# Exploring a minibinder's interface with UPF0250 protein MoryE10_24710

The surface this binder covers on UPF0250 protein MoryE10_24710, from Methylogaea oryzae, spans several strands, their neighboring loops and one side of a helix. An 82-residue minibinder meets it mainly through its second and third helices. All structures and binding effects described here come from computation, not measurement.

Target sequence: MSEAAQPLLTFPCDFPIKAMGRDGEGFEATVLELVRRHAPDLRENAVAIRPSRNGRYLSVTVTVRAVSQEQLDAIYRELSSSEAVLMAL

Starting binder: SEFAFELSEEKLDELVDEIMERYGEEGGGVKIDRDELAEILALAFEDEDEDEESEEYAEYRIRRFIENIGTFIKKLKEAQNQ

Modelled complex:
């Protein structure tokens, strides 16, 4: 049996998606727009933002109630397609 | 302990060095700024104040990092150009 078939996650779960980019006006809004395309029901305090030490970068962590790997993959595809998002973890 | 999730400053420097060695000048053109890479990796892996330190999520994040490092490097090089 292939080990590659074993899932890493059990759904549904509250999954913290972390998107990083340059500290610029609208980065948080961009991340939220992309995430909401596939997870429109975000909780009241789903978003946490942290600047890098030098202030040039932001981390936007959006906790989504993920119901499938397909949903998470779609969100990551949206984030990766954005030039503003340097990395999505 | 969250070995892969919360890197010490020394381990972060080692990761930066490894990425710079593998990707820093390969492909010829734009050189990756070491300080900028370190800032983003620190933001990604240090001082994460998330509620839970689940190995489940940490392992998933490491896997995603490995799978997406090439795209990240390309975007960082492009951002430094403009």
């Amino acid at each position: 049996m292939s080990e590659a078939a074993q899932p890493l996650l059990t759904f549904p779960c509250d999954f913290p998606i972390k998107a990083m980019g340059r500290d610029g006006e609208g980065f948080e809004a961009t991340v939220l727009e992309l995430v909401r395309r596939h997870a429109p029901d975000l909780r009241e305090n789903a978003v946490a933002i942290r600047p890098s030490r030098n202030g040039r970068y932001l981390s936007v962590t959006v906790t989504v109630r993920a119901v499938s790997q397909e949903q998470l993959d779609a969100i990551y595809r949206e984030l990766s397609s954005s030039e503003a998002v340097l990395m999505a973890l | 302990s969250e070995f892969a999730f919360e890197l010490s400053e020394e381990k972060l420097d080692e990761l930066v060095d490894e990425i710079m060695e593998r990707y820093g000048e390969e492909g010829g053109g734009v050189k990756i700024d070491r300080d900028e890479l370190a800032e983003i990796l620190a933001l990604a892996f240090e001082d994460e104040d998330e509620d839970e330190e689940s190995e489940e999520y940490a392992e998933y994040r490491i896997r995603r990092f490995i799978e997406n490092i090439g795209t990240f490097i390309k975007k960082l090089k492009e951002a430094q150009n403009q």

Each step makes substitutions in the reference, the best binder so far, and is compared with it.

## Step 1: E39D/I40H

For E39D/I40H, the predicted result is a loss of binding relative to the reference. Binder Glu39 hydrogen-bonds to target Ser52 and the backbone of Arg53 and Asn54. The shorter aspartate keeps these bonds but leaves target Tyr57. His40 adds contacts with target Met20 and Leu86, where a polar ring may be poorly suited.

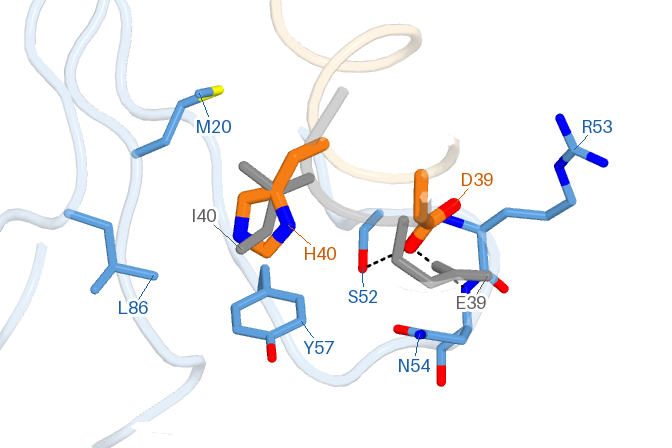
E39D/I40H near target Met20, Ser52, Arg53, Asn54, Tyr57 and Leu86, with old side chains gray, new ones orange and target residues blue. Each close-up shows one of several predicted models, with close polar atoms joined by dashes; some don't hold up in repeat predictions, and the text doesn't count them.

## Step 2: E39I/R61G/F72R

Consider E39I/R61G/F72R: predicted affinity falls sharply. Ile39 cannot make the glutamate's hydrogen bonds, Gly61 gives up the arginine's bond to the backbone of target Pro16, and Arg72 abandons the phenylalanine's packing against target Leu86 and Met87. Several regions suffer together, so no single substitution can be blamed.

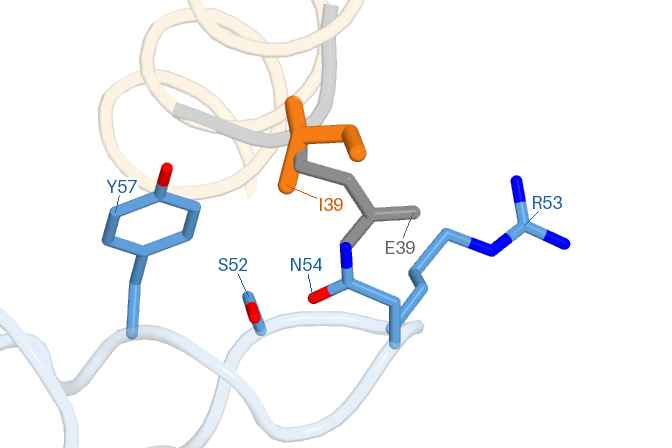
E39I beside target Ser52, Arg53, Asn54 and Tyr57.

## Step 3: E36F/L43N/A44L

E36F/L43N/A44L makes the binder less sticky in the model. Phe36 loses the salt bridge to target Arg56. Binder Leu43 nestles among target Met20, Arg50, Ser52, Tyr57, Leu58 and Ser59, and polar asparagine retains only Met20 from that set. Leu44 reaches target Met87 and Leu89, apparently without compensating.

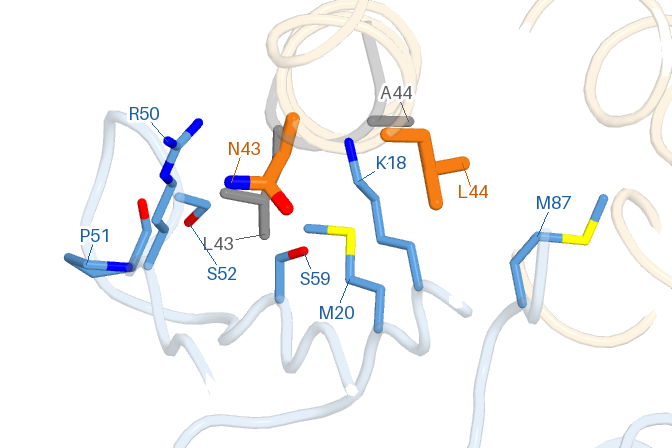
L43N/A44L amid target Lys18, Met20, Arg50, Pro51, Ser52, Ser59 and Met87.

## Step 4: E39T/E46W/R64W

Variant E39T/E46W/R64W is predicted to be affinity-lowering. Thr39 only grazes the loop that glutamate gripped, and binder position 46 remains marginal. Trp64 still lies against target Tyr76 but loses the arginine's contact with target Leu89 and its bond to the Ala88 backbone.

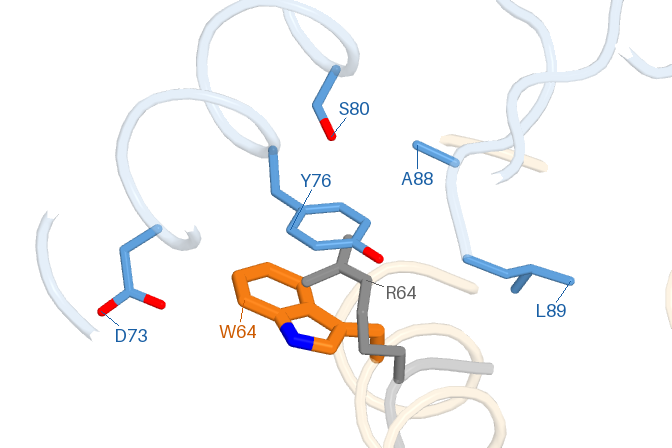
R64W near target Asp73, Tyr76, Ser80, Ala88 and Leu89.

## Step 5: Y60T/K75F

After Y60T/K75F, the binder is expected to lose affinity. Binder Tyr60 rests against target Leu9, Phe15 and Tyr76 and hydrogen-bonds to Gln69; threonine seems too small to bridge them. Binder Lys75 bonds to the backbone of target Ser80, Ser82 and Val85, whereas phenylalanine, with no side-chain donor, finds no lasting contact.

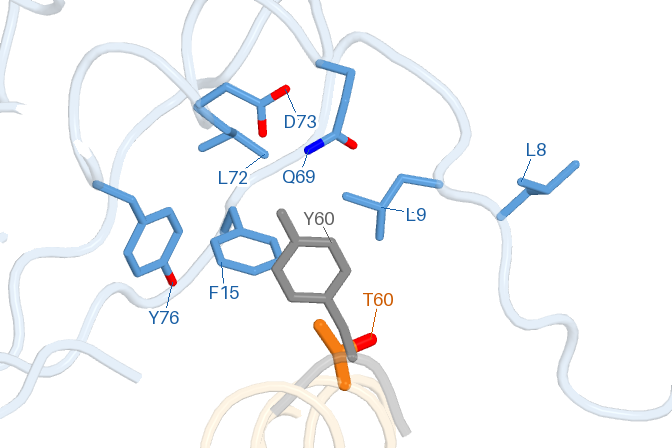
Y60T with target Leu9, Phe15, Gln69 and Tyr76.

## Step 6: F45Y/D47R

Against the reference, F45Y/D47R likely ties on predicted binding. Tyr45 loses the contact with target Leu89, and Arg47 loses a backbone hydrogen bond to target Arg50. These interactions, at the end of the binder's second helix and in the following loop, appear to contribute little.

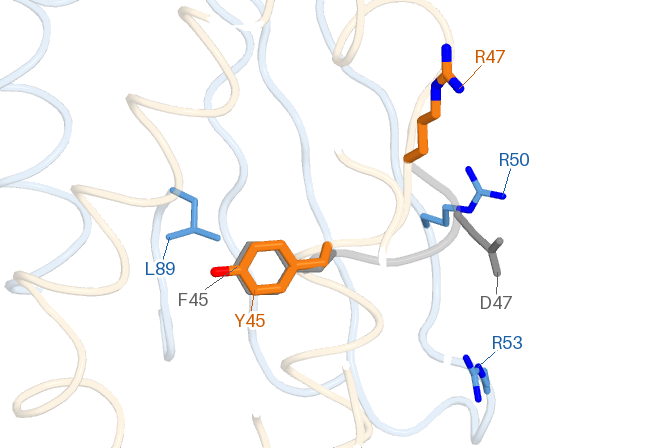
F45Y/D47R near target Arg50, Arg53 and Leu89.

## Step 7: E39F/L76F/E78P

With E39F/L76F/E78P, computed binding falls below the reference. Phe39 leans on target Arg53 and Asn54 but cannot hydrogen-bond to them. Phe76 only brushes target Tyr57, and Pro78, which makes no stable contact, may disturb the binder's third helix.

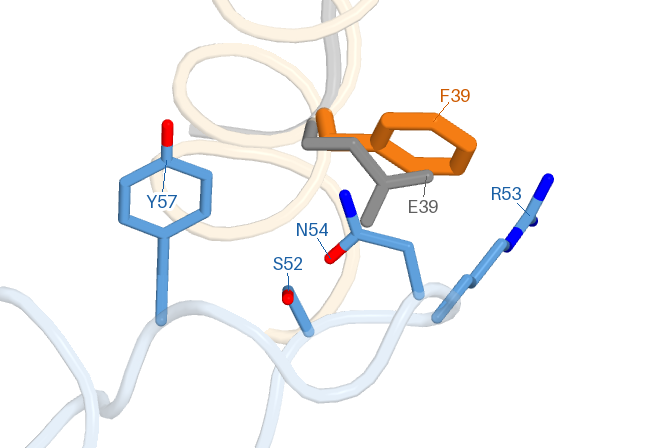
E39F beside target Ser52, Arg53, Asn54 and Tyr57.

## Step 8: E36D/E78R

Take E36D/E78R: predicted affinity rises above the reference. Asp36 preserves the salt bridge to target Arg56 and the hydrogen bond to Tyr57, adding a bond to Asn54. Arg78 pairs with target Glu83, which the like-charged glutamate did not engage. Binder Leu76 also settles against target Tyr57. Either substitution could be responsible, and both enter the new reference.

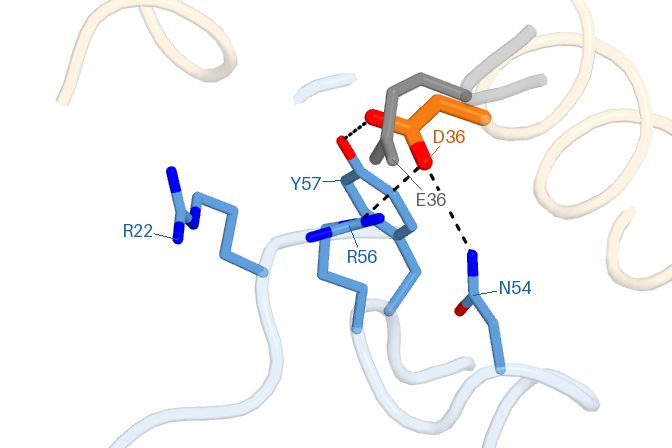
E36D with target Arg22, Asn54, Arg56 and Tyr57.

## Step 9: E56Y/L76A

E56Y/L76A weakens the modelled attraction to the target. Tyr56 touches target Leu9, just as the glutamate did. Ala76 no longer reaches target Tyr57, so shortening this hydrophobic side chain is a plausible cause.

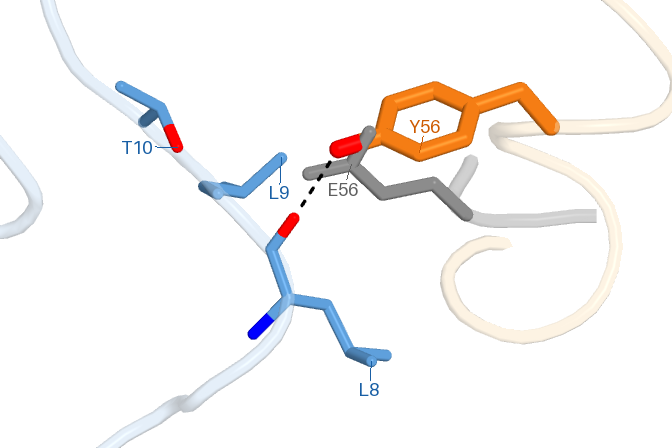
E56Y beside target Leu8, Leu9 and Thr10.

## Step 10: D36I/I40F

The prediction classes D36I/I40F as affinity-lowering. Ile36 stays against target Arg56 and Tyr57 but sheds the salt bridge and hydrogen bonds. Phe40 extends to target Leu86 and Met87, while binder Glu39 shifts toward target Arg56. Broader hydrophobic contact apparently does not repay the disturbed polar network.

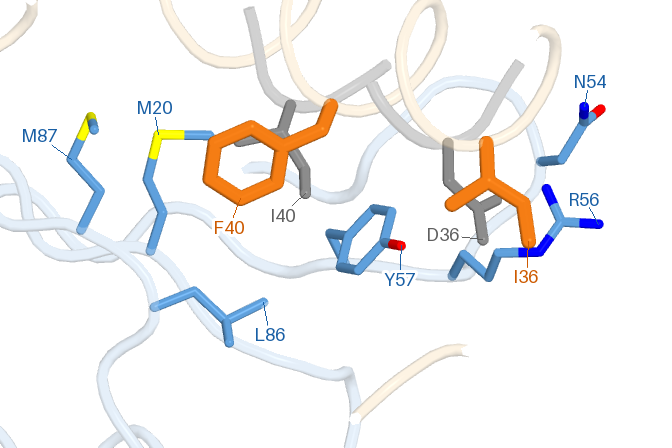
D36I/I40F among target Met20, Asn54, Arg56, Tyr57, Leu86 and Met87.

## Step 11: E39Q/L76A

E39Q/L76A is expected to bring a loss in affinity. Gln39 keeps the bonds to the loop backbone but loses the hydrogen bond to target Ser52 and a salt bridge to Arg53. Ala76 again withdraws from target Tyr57; its presence here and in step 9 casts suspicion on it.

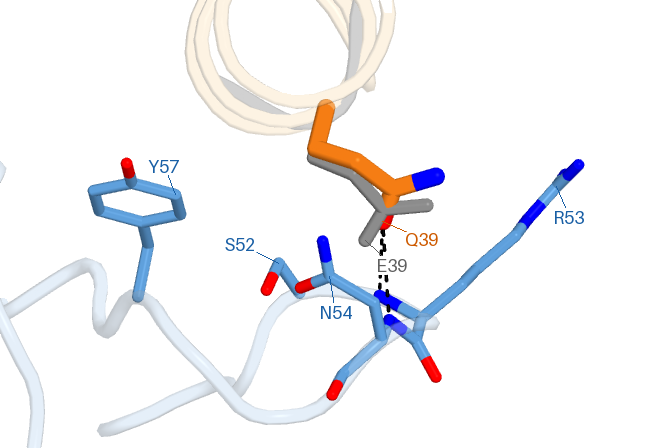
E39Q beside target Ser52, Arg53, Asn54 and Tyr57.

## Step 12: E6R/A38R/I40V

Against the reference, E6R/A38R/I40V likely wins on predicted binding. Neither new arginine contacts the target consistently, and Val40 covers target Met20 and Tyr57 as isoleucine did. Binder Glu39 regains contact with target Tyr57, while Asp36 loses its bond to target Asn54. The contacts do not explain the gain. All three substitutions carry forward into the new reference.

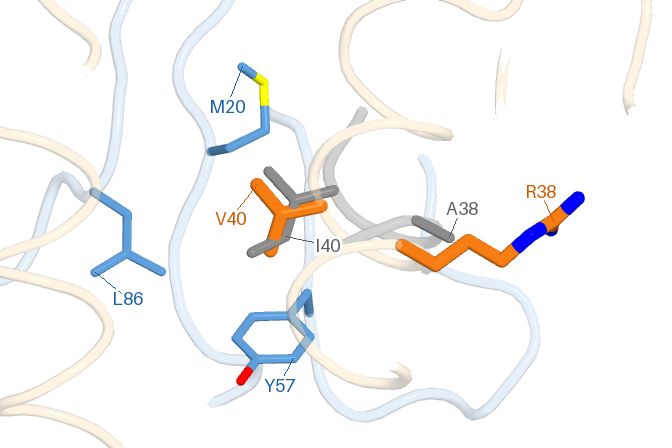
A38R/I40V with target Met20, Tyr57 and Leu86.

## Step 13: E39Q/R78V

For E39Q/R78V, computed binding is on a par with the reference. This time Gln39 keeps the bond to target Ser52 as well as those to the loop backbone, suggesting that hydrogen bonding matters more here than charge. Val78 forfeits the salt bridge to target Glu83, which thus looks dispensable, although new contacts elsewhere may compensate.

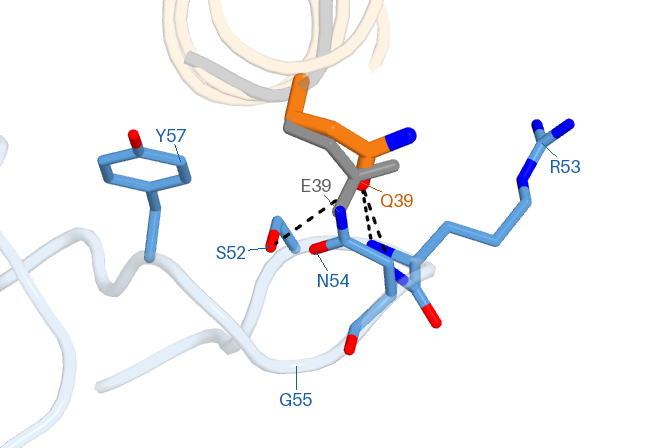
E39Q with target Ser52, Arg53, Asn54, Gly55 and Tyr57.

## Step 14: E25K/N68P/I73A

Consider E25K/N68P/I73A, which lowers predicted affinity. Binder positions 25 and 73 have no persistent target contact before or after, and Pro68 loses only a glancing approach to target Ser80 and Met87. The effect may be indirect: proline could distort the third helix, where binder Arg64 loses its bond to target Ala88.

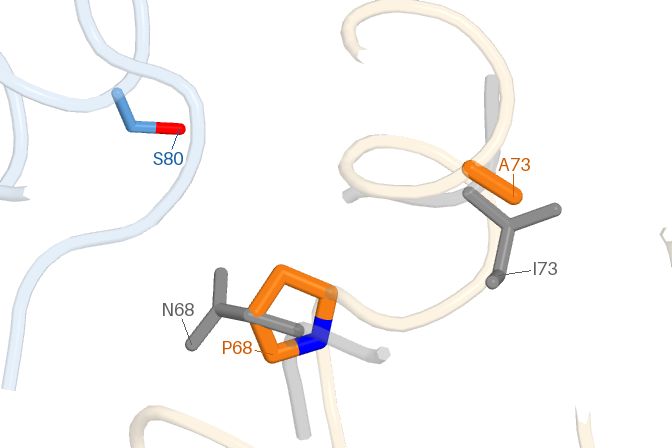
N68P/I73A with target Ser80.

## Step 15: L43F/R61Q/R63K

L43F/R61Q/R63K renders the modelled binder much less sticky. Phe43 keeps most of the leucine's neighbors but loses target Met20 and the backbone bond to Lys18, suggesting that the ring fits poorly. Gln61 retains the bond to target Pro16, and Lys63 trades target Pro7 for Leu8. Position 43 is a plausible culprit, though it is not tested alone.

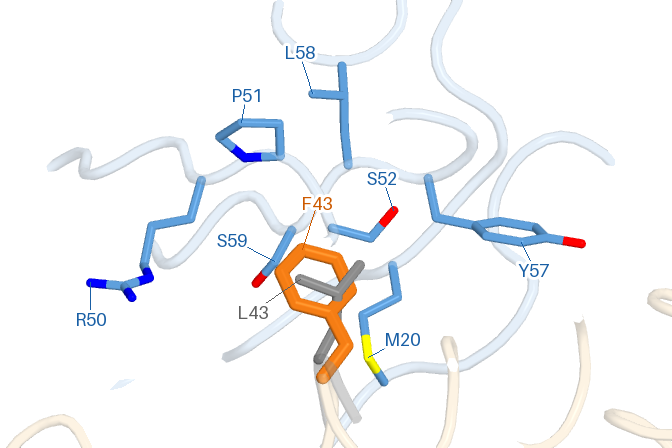
L43F among target Met20, Arg50, Pro51, Ser52, Tyr57, Leu58 and Ser59.

## Step 16: L76M/A79L

Variant L76M/A79L is predicted to be affinity-preserving. Binder position 76 leaves target Tyr57, position 79 leaves target Arg22, and both new side chains meet target Leu86. One hydrophobic contact can apparently replace another here, so the reference stays.

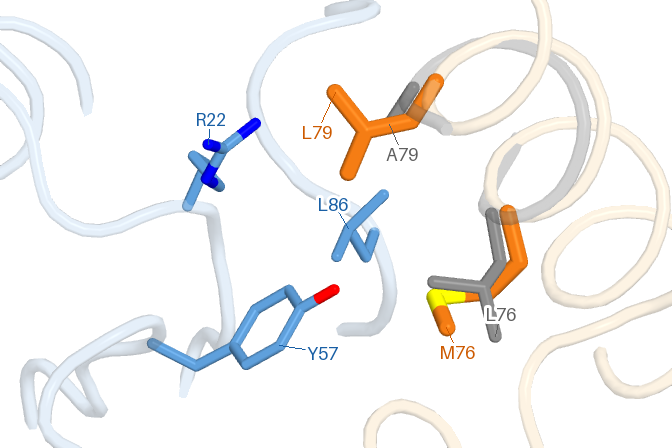
L76M/A79L near target Arg22, Tyr57 and Leu86.

## Step 17: D36F/E39T/R63F

After D36F/E39T/R63F, the model shows a loss in affinity. Phe36 and Thr39 both touch target Tyr57, but the salt bridge to target Arg56 and their predecessors' hydrogen bonds disappear. Phe63 adds target Gln6 to its contact with Pro7, seemingly too little to offset this.

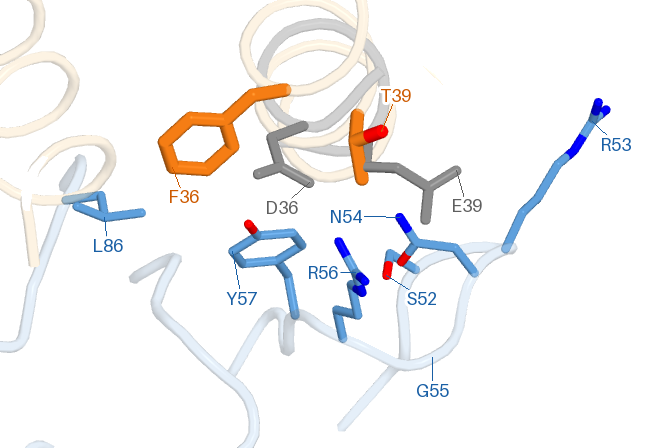
D36F/E39T along target Ser52, Arg53, Asn54, Gly55, Arg56, Tyr57 and Leu86.

## The resulting binder

The best design overall is that of step 12, carrying E6R/E36D/A38R/I40V/E78R. It is predicted to bind better than the starting binder, with a confidently modelled interface.

Final binder: SEFAFRLSEEKLDELVDEIMERYGEEGGGVKIDRDDLREVLALAFEDEDEDEESEEYAEYRIRRFIENIGTFIKKLKRAQNQ

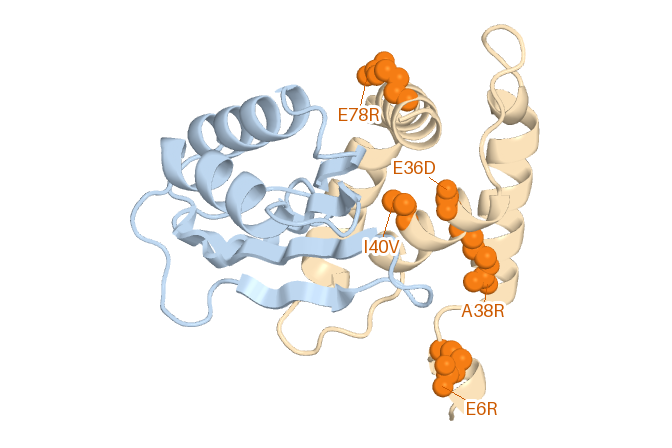
The final complex, with the target pale blue, the binder pale orange and side chains that differ from the start as orange spheres.

## What this target wants

Because substitutions come in groups, these preferences are inferences. Along the target's Ser52–Tyr57 stretch, the predictions favor an acid at binder position 36, paired with target Arg56, and a long hydrogen-bonding side chain at 39, glutamate or possibly glutamine. Beside target Met20 and Tyr57, they favor compact aliphatic residues: valine or isoleucine at 40 and leucine at 43.

On the binder's third helix, they favor keeping aromatic Tyr60 and Phe72 over hydrophobic patches, and Arg61, Arg64 and Lys75 as donors to the target backbone. Binder Tyr57 and Phe65 also sit in the interface but are untested. Position 76 appears to suit leucine or methionine, while 45, 47 and 78 look more permissive.

The predictions argue against hydrophobic replacements at binder positions 36 and 39, rings at 40 and 43, alanine at 76 and proline in the third helix. Extra contacts do not reliably help when they come at the cost of existing hydrogen bonds.